# Fitting a minibinder to a C2 domain

How does a small protein hold on to a surface of β-strands and loops where greasy side chains lie among charged ones? It must cover the nonpolar patches without leaving polar groups buried and unpartnered. Here a 63-residue minibinder faces that problem on a C2 domain-containing protein from Cellia.

Target sequence: MGLPDPFARILVEGTTQEYTTEICKASLDPRWNSHYDLFLGKNDNIIISIYNHRKLHKRQAFLGCVRIVASGIQLLRDTGCKYLLVSLIGKILLHLRQQGTSKVSFGVCDM

Starting binder: EEEDEDELLAVSIALPVDDESDEVIAYIPKLKEDATEDDVVETVMPLEEAMKLVEKARKKLLQ

Predicted structure:
């Protein structure tokens, strides 16, 4: 079994906001270095899902997910917050920074 | 009827970097072939326990 080619999906739950990172080839330590602007209401959650890219398949292999809930996001108002996502593909730094009343800058593997 | 405990568990956790809590929410997918984010159970457990599950899954993946 070779190393996966992981990519991530970022979804604001219950909305149409969805982003997909580039694919990191053959890695258990993906560094996507991507940023997204998310518009979060009071009760909106962020789901980060990890998949292994499978070139010849209809479905990608699911590698896990985490859910960042609205109450945790609300605690980040001052200078931002960092989450460490730990999974079988390694450790991924998530950076959230409040940019406005409902706008959040969301970074994946941004050090 | 035997439990299928040898299968890979793709456990994930998210840790606030500045939080010193002993417990985390672990995201544990159900043991099925085409699991998605809809097939994940959220379980509160000690951080040390969750890290052991992640390491076990990583070791099995690397076999």
């Amino acid at each position: 079994m070779g190393l996966p080619d992981p990519f991530a999906r970022i979804l604001v739950e219950g909305t149409t906001q969805e982003y997909t990172t580039e694919i990191c080839k053959a890695s258990l330590d993906p560094r996507w270095n991507s940023h997204y602007d998310l518009f979060l209401g009071k009760n909106d959650n962020i789901i980060i899902s990890i998949y292994n890219h499978r070139k010849l398949h209809k479905r990608q292999a699911f590698l896990g997910c985490v859910r960042i809930v609205a109450s945790g996001i609300q605690l980040l108002r001052d200078t931002g917050c960092k989450y460490l996502l730990v999974s079988l593909i390694g450790k991924i730094l998530l950076h959230l920074r409040q940019q406005g009343t409902s706008k959040v800058s969301f970074g994946v593997c941004d050090m | 009827e035997e439990e299928d405990e040898d299968e890979l568990l793709a456990v994930s956790i998210a840790l606030p970097v500045d939080d010193e809590s002993d417990e985390v929410i672990a995201y544990i997918p159900k043991l099925k072939e085409d699991a998605t984010e809809d097939d994940v159970v959220e379980t509160v457990m000690p951080l040390e326990e969750a890290m052991k599950l992640v390491e076990k899954a990583r070791k099995k993946l690397l076999q």

All structures and effects below are model predictions, and none has been tested experimentally. Each mutant carries one binder substitution and is compared with the current lead, the best design so far.

## 1. Tyr27 to Gln

Is Tyr27 to Gln a gain, a loss or neutral for binding?

Prediction: A loss. On the binder's second strand, Tyr27 lies against target Cys65, Val66 and Arg67 and hydrogen-bonds to the Arg67 backbone. Gln keeps only the Val66 contact. Binder Ser12 picks up contacts nearby, but these apparently cannot replace the broad ring.

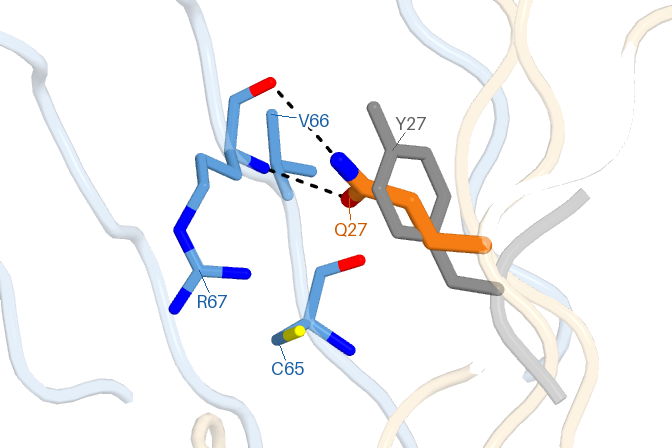
Tyr27 to Gln beside target Cys65, Val66 and Arg67, with the old side chain gray, the new one orange and target residues blue. The close-ups each come from a single predicted structure, whose polar contacts are dashed; the text follows the consensus of the predictions, so the two can differ.

## 2. Glu37 to Leu

What is your verdict on Glu37 to Leu: a help, a hindrance or neither?

Prediction: A hindrance. From a binder loop, Glu37 hydrogen-bonds to target Tyr51 and touches Phe62 and Cys65. The mutant has no reliable modelled pose, so its contacts cannot tell us why.

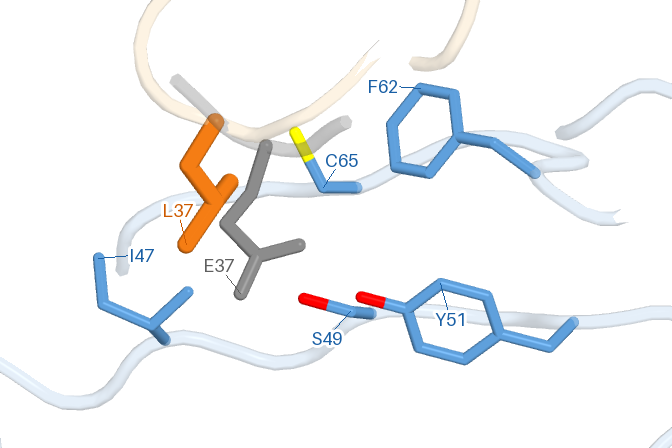
Glu37 to Leu near target Tyr51, Phe62 and Cys65.

## 3. Pro29 to Leu

Would Pro29 to Leu make the binder better?

Prediction: Probably, yes. Pro29, on the second strand, touches target Phe62, while Leu reaches both Phe62 and Leu63. Binder Leu31 also meets Leu63, although Ala10 loses it and Glu37 leaves target Cys65. Fuller coverage of this greasy patch plausibly explains the gain. The mutant becomes the current lead.

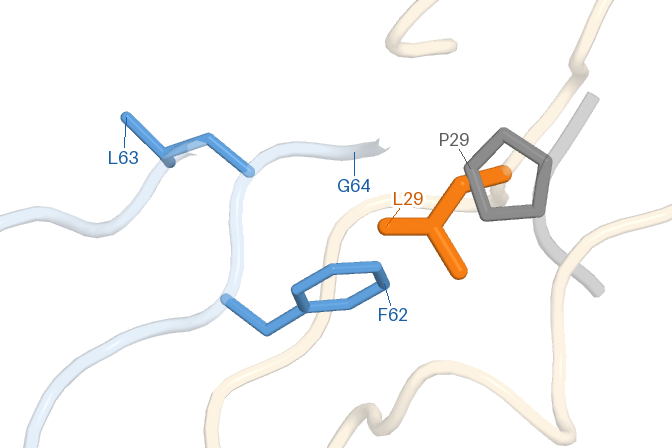
Pro29 to Leu beside target Phe62 and Leu63.

## 4. Leu61 to Tyr

Does Leu61 to Tyr weaken or strengthen association with the target?

Prediction: It strengthens it. Near the end of the binder's helix, Leu61 touches target Met1 and Leu88. Tyr contacts Pro4, Leu28 and Leu88, suggesting that a ring spans these loops better. Binder Leu31 slips off target Leu63, but the substitution is carried forward.

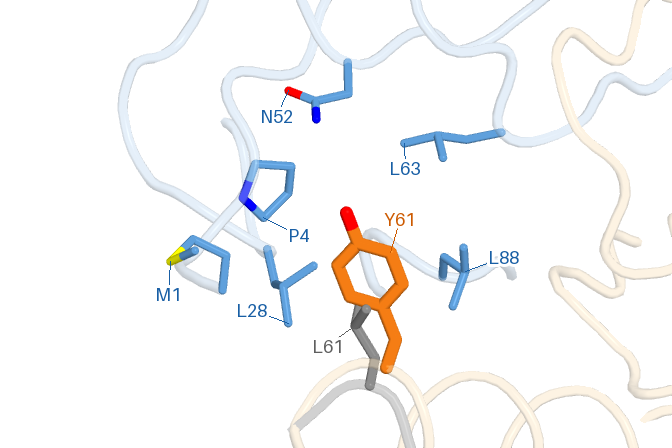
Leu61 to Tyr among target Met1, Pro4, Leu28 and Leu88.

## 5. Val54 to Ile

With Val54 changed to Ile, would you call the binder stronger or weaker?

Prediction: Stronger. Both side chains rest on target Val86 and Ser87, so the extra carbon may simply fill the space beside the helix more snugly. Binder Leu31 also regains target Leu63, and binder Leu62 reaches target Leu3. Ile54 joins the current lead.

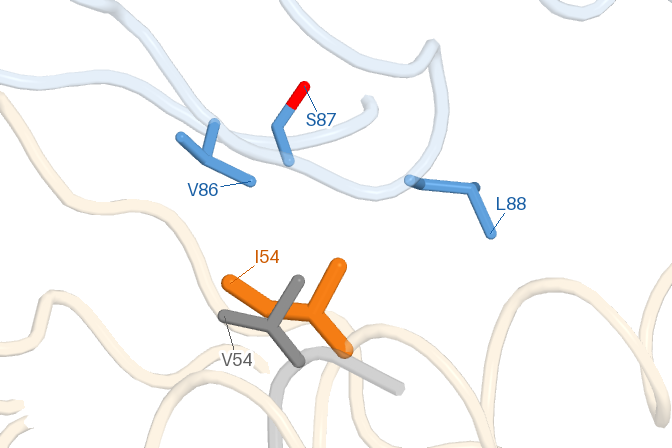
Val54 to Ile beside target Val86, Ser87 and Leu88.

## 6. Tyr27 to Phe

Would ordering Tyr27 to Phe give you a better binder?

Prediction: No, an equivalent one. Phe loses the hydrogen bond to target Arg67 but still covers Cys65, Val66 and Arg67. Taken with the Gln mutant, this suggests that the ring matters more than the hydroxyl. Tyr stays.

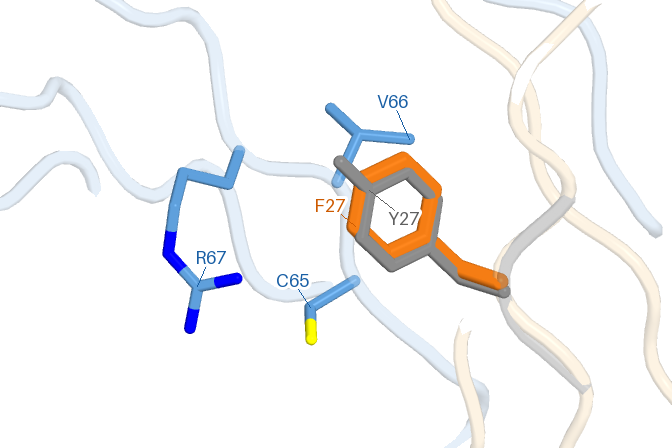
Tyr27 to Phe against target Cys65, Val66 and Arg67.

## 7. Glu37 to Met

Would you label Glu37 to Met a gain, a loss or neutral?

Prediction: Neutral. In the current lead, Glu37 forms a salt bridge with target Arg9, hydrogen-bonds to Ser49 and Tyr51, and touches Phe62. Met gives up the polar bonds and lies against Phe62 and Cys65. Those bonds appear dispensable, and Glu remains.

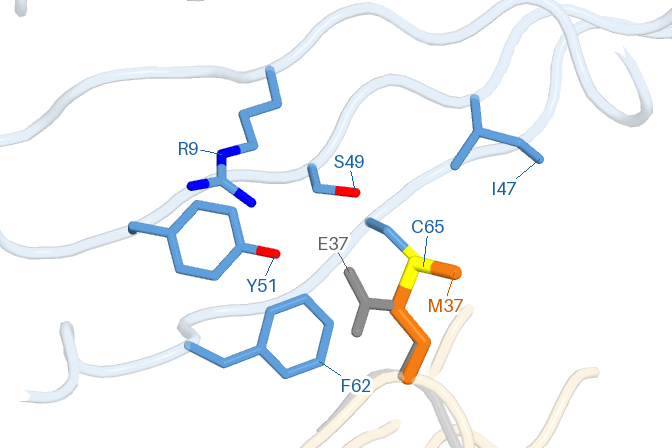
Glu37 to Met near target Arg9, Ser49, Tyr51, Phe62 and Cys65.

## 8. Tyr61 to Leu

Is Tyr61 to Leu a help, a hindrance or neither?

Prediction: A hindrance. Tyr61 now touches target Met1, Pro4, Leu28 and Leu88. Leu keeps all but Pro4, and binder Leu62 loses target Leu3. This reversal supports the idea that the ring's reach is useful, so Tyr61 stays.

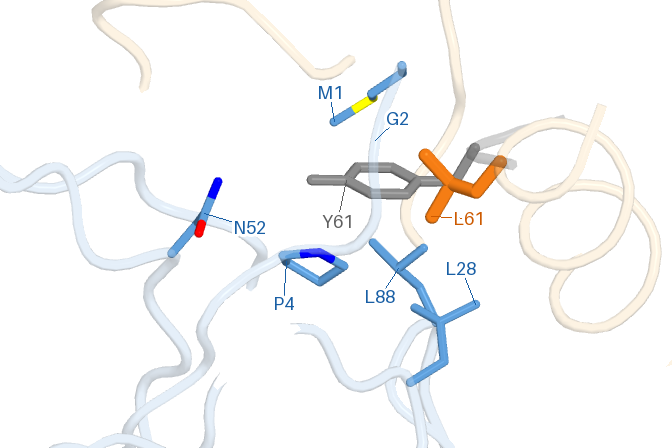
Tyr61 to Leu among target Met1, Pro4, Leu28 and Leu88.

## 9. Arg58 to Trp

Would Arg58 to Trp improve the binder?

Prediction: Probably not; it looks far worse. From the helix, Arg58 hydrogen-bonds to the backbones of target Leu28 and Leu88, packs against Leu88 and forms a salt bridge with Asp29. Trp touches only Gly90. The binder shifts, pulling its Leu29 and Leu31 off target Leu63 and its Tyr61 off Pro4. A rigid, uncharged ring seems unable to tie these loops together as Arg does.

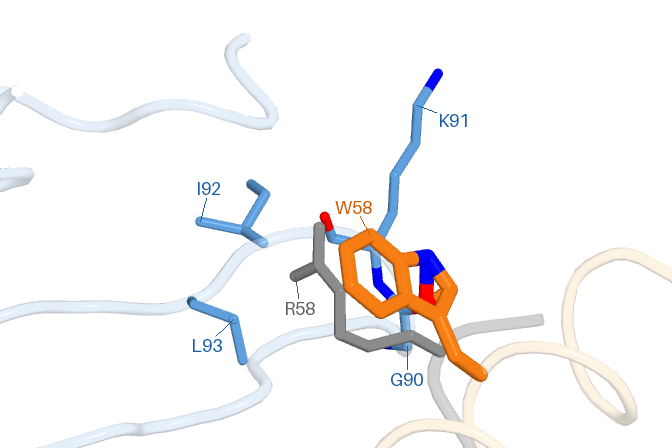
Arg58 to Trp near target Gly90, Lys91, Ile92 and Leu93, with the old binder laid onto the new pose.

## 10. Ala14 to Phe

Does Ala14 to Phe weaken or strengthen the association?

Prediction: It weakens it. Ala14, on the first strand, touches target Val66. Phe adds Ile68, Tyr83 and Leu94, and binder Leu15 gains packing against target Leu84. These extra contacts do not explain the loss, though the ring may crowd the paired strands.

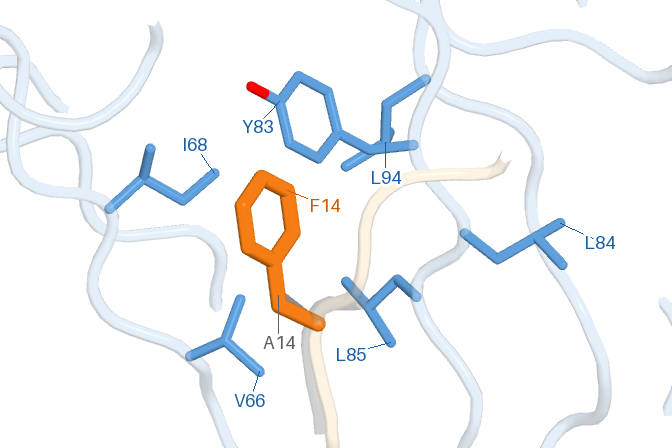
Ala14 to Phe among target Val66, Ile68, Tyr83 and Leu94.

## 11. Glu33 to Tyr

Does Glu33 to Tyr leave a stronger or a weaker binder?

Prediction: Much weaker. Glu33, in a binder loop, forms a salt bridge with target Arg54. Tyr cannot supply that charge, and the model finds no dependable placement for the mutant. The lost pairing may be responsible, but so may the added bulk.

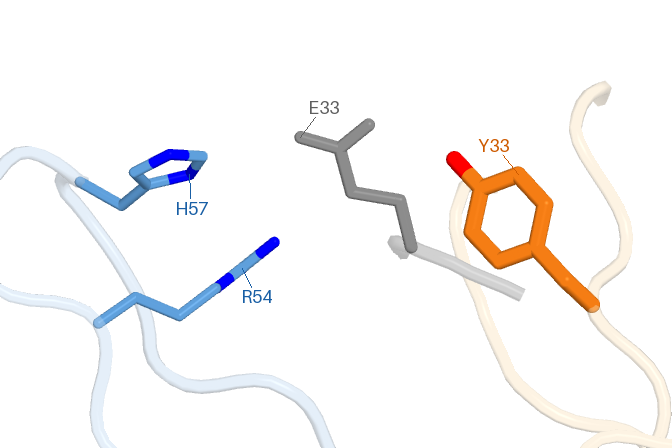
Glu33 to Tyr near target Arg54 and His57, with the mutant laid onto the earlier design's pose.

## 12. Met51 to Ile

Would you get a better binder by ordering Met51 to Ile?

Prediction: No, an equivalent one. Met51 reaches from the helix to target Val86, which the shorter Ile only grazes. This contact seems to contribute little, and Met is retained.

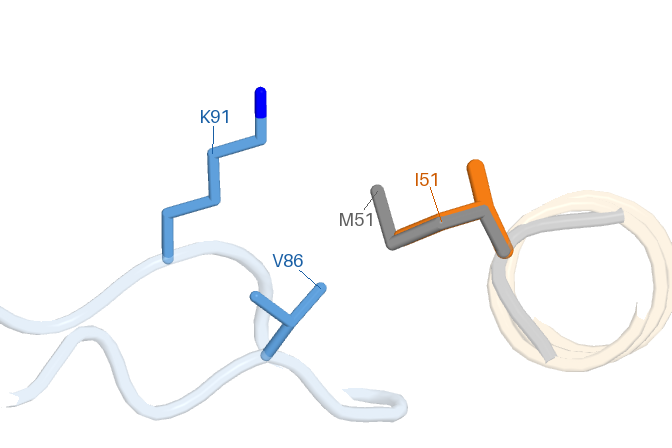
Met51 to Ile near target Val86 and Lys91.

## 13. Ile54 to Arg

Is Ile54 to Arg a gain, a loss or neutral?

Prediction: A large loss. Arg abandons Ile's packing on target Val86 and Ser87, touching Leu85 and hydrogen-bonding to the Ser87 and Ile89 backbones instead. Binder Ala10 and Ser12 gain contacts, but Ile13 and Leu15 lose their backbone bonds to target Val86 and Leu84. The long, charged side chain appears to disrupt the strand pairing.

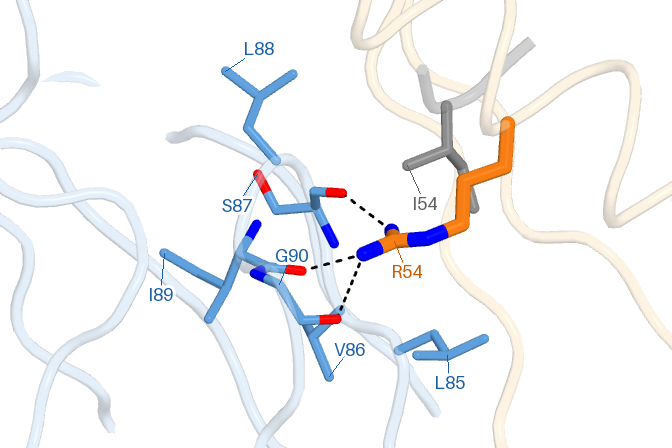
Ile54 to Arg beside target Leu85, Val86, Ser87 and Ile89.

## 14. Ile13 to Asn

What is your verdict on Ile13 to Asn: help, hindrance or neither?

Prediction: A severe hindrance. On the first strand, Ile13 meets target Val86 through both a backbone hydrogen bond and side-chain packing. With Asn, no convincing pose emerges. Asn is polar and less suited to β-strands, so it may undermine both interactions.

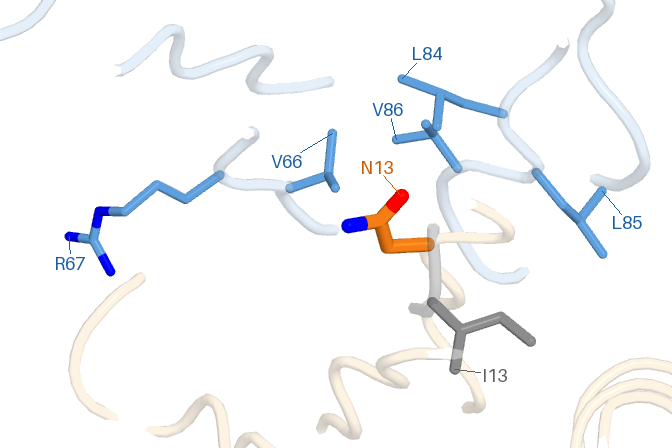
Ile13 to Asn near target Leu84, Leu85 and Val86.

## 15. Val11 to Thr

Would Val11 to Thr make the binder better?

Prediction: Probably not; it looks unchanged. Either side chain on this first strand only brushes target Val86, Ser87 and Leu88. Their shapes are similar, and so slight a contact probably makes the hydroxyl unimportant. Val stays.

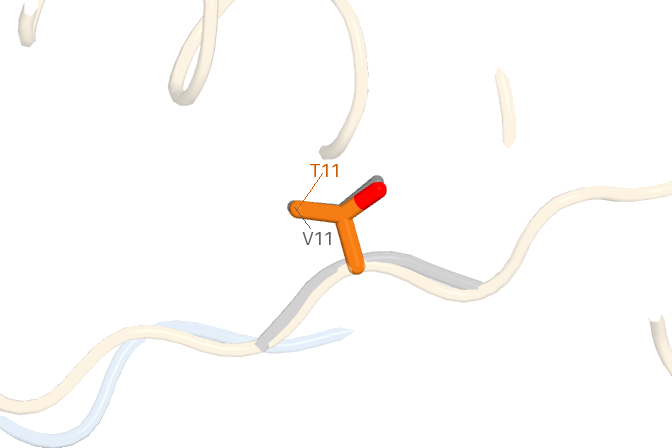
Val11 to Thr, with no target residue close enough to be drawn.

## 16. Glu37 to Asp

Does Glu37 to Asp weaken or strengthen the association?

Prediction: It does neither. The shorter Asp loses the bonds to target Arg9, Ser49 and Tyr51 and scarcely reaches Phe62. Since Met is also tolerated, missing polar bonds are unlikely to explain the Leu result, which also comes from an earlier lead. Glu stays.

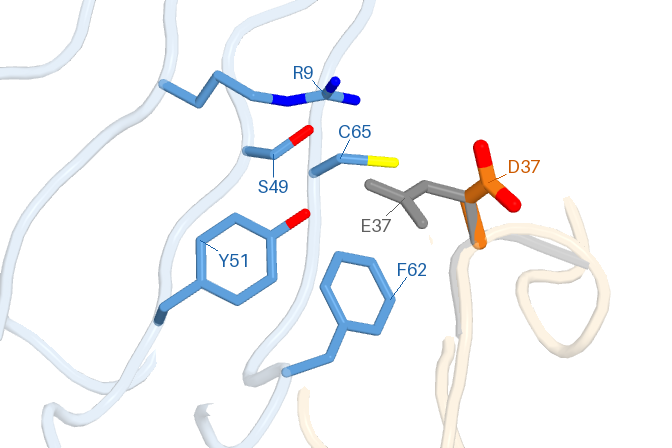
Glu37 to Asp near target Arg9, Ser49, Tyr51 and Phe62.

## 17. Leu31 to Tyr

Would you call the Leu31 to Tyr mutant a stronger or a weaker binder?

Prediction: Weaker. Leu31 reaches from its loop to target Leu63, whereas Tyr contacts and hydrogen-bonds to Gln60. Binder Asp34 gains a salt bridge and a backbone bond with target Arg59, while binder Leu62 loses target Leu3. Exposed polar bonds, which compete with water, may not repay the lost nonpolar packing.

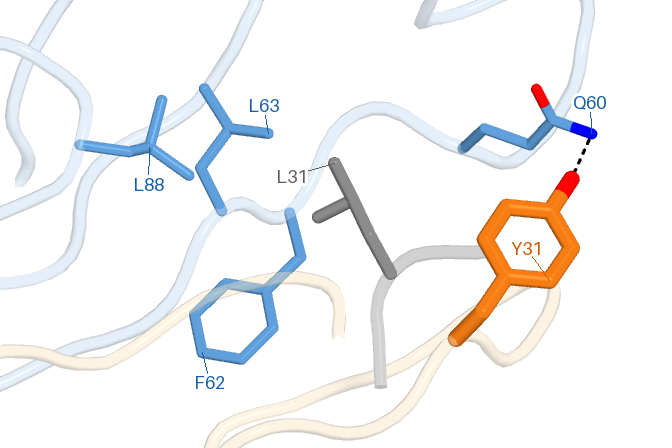
Leu31 to Tyr near target Gln60, Phe62 and Leu63.

## What this target wants

The best design combines Pro29 to Leu, Val54 to Ile and Leu61 to Tyr. It is predicted to be far better than the starting binder, with a confidently modelled interface.

Final binder: EEEDEDELLAVSIALPVDDESDEVIAYILKLKEDATEDDVVETVMPLEEAMKLIEKARKKYLQ

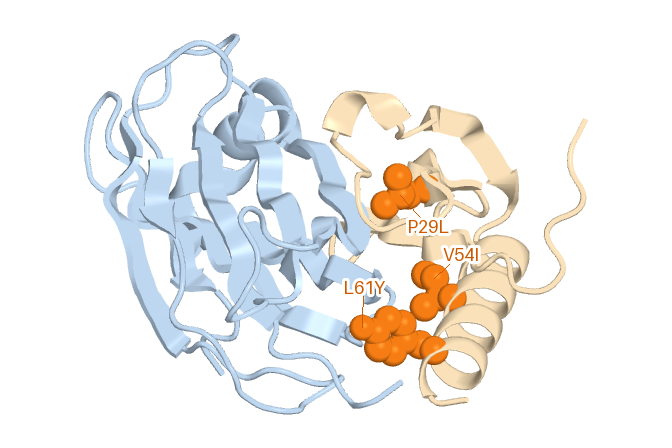
The final complex, with the target pale blue, the binder pale orange and side chains that differ from the start as orange spheres.

The predictions favor a binder strand whose Ile13, Leu15 and Val17 pair with the backbone of target Val86, Leu84 and Lys82, with a nonpolar side chain at 13 and a small one at 14. Around it, they favor an aromatic ring at binder position 27 over target Cys65 to Arg67, and Leu at 29 and 31 on the target's Phe62 and Leu63 patch. On the helix, they favor Ile54 against target Val86 and Tyr61 across the nonpolar loop residues.

Two binder charges look worth keeping: Arg58, which meets target Asp29 and nearby backbone, and Glu33, which pairs with target Arg54. Binder positions 11, 37 and 51 allow some latitude, although Leu at 37 fares poorly.

The predictions discourage Asn at 13, Gln at 27, Arg at 54 and the bulky rings tried at 14, 31, 33 and 58. Extra contacts alone do not make a better design here; the favored substitutions extend nonpolar packing while leaving the strand pairing intact.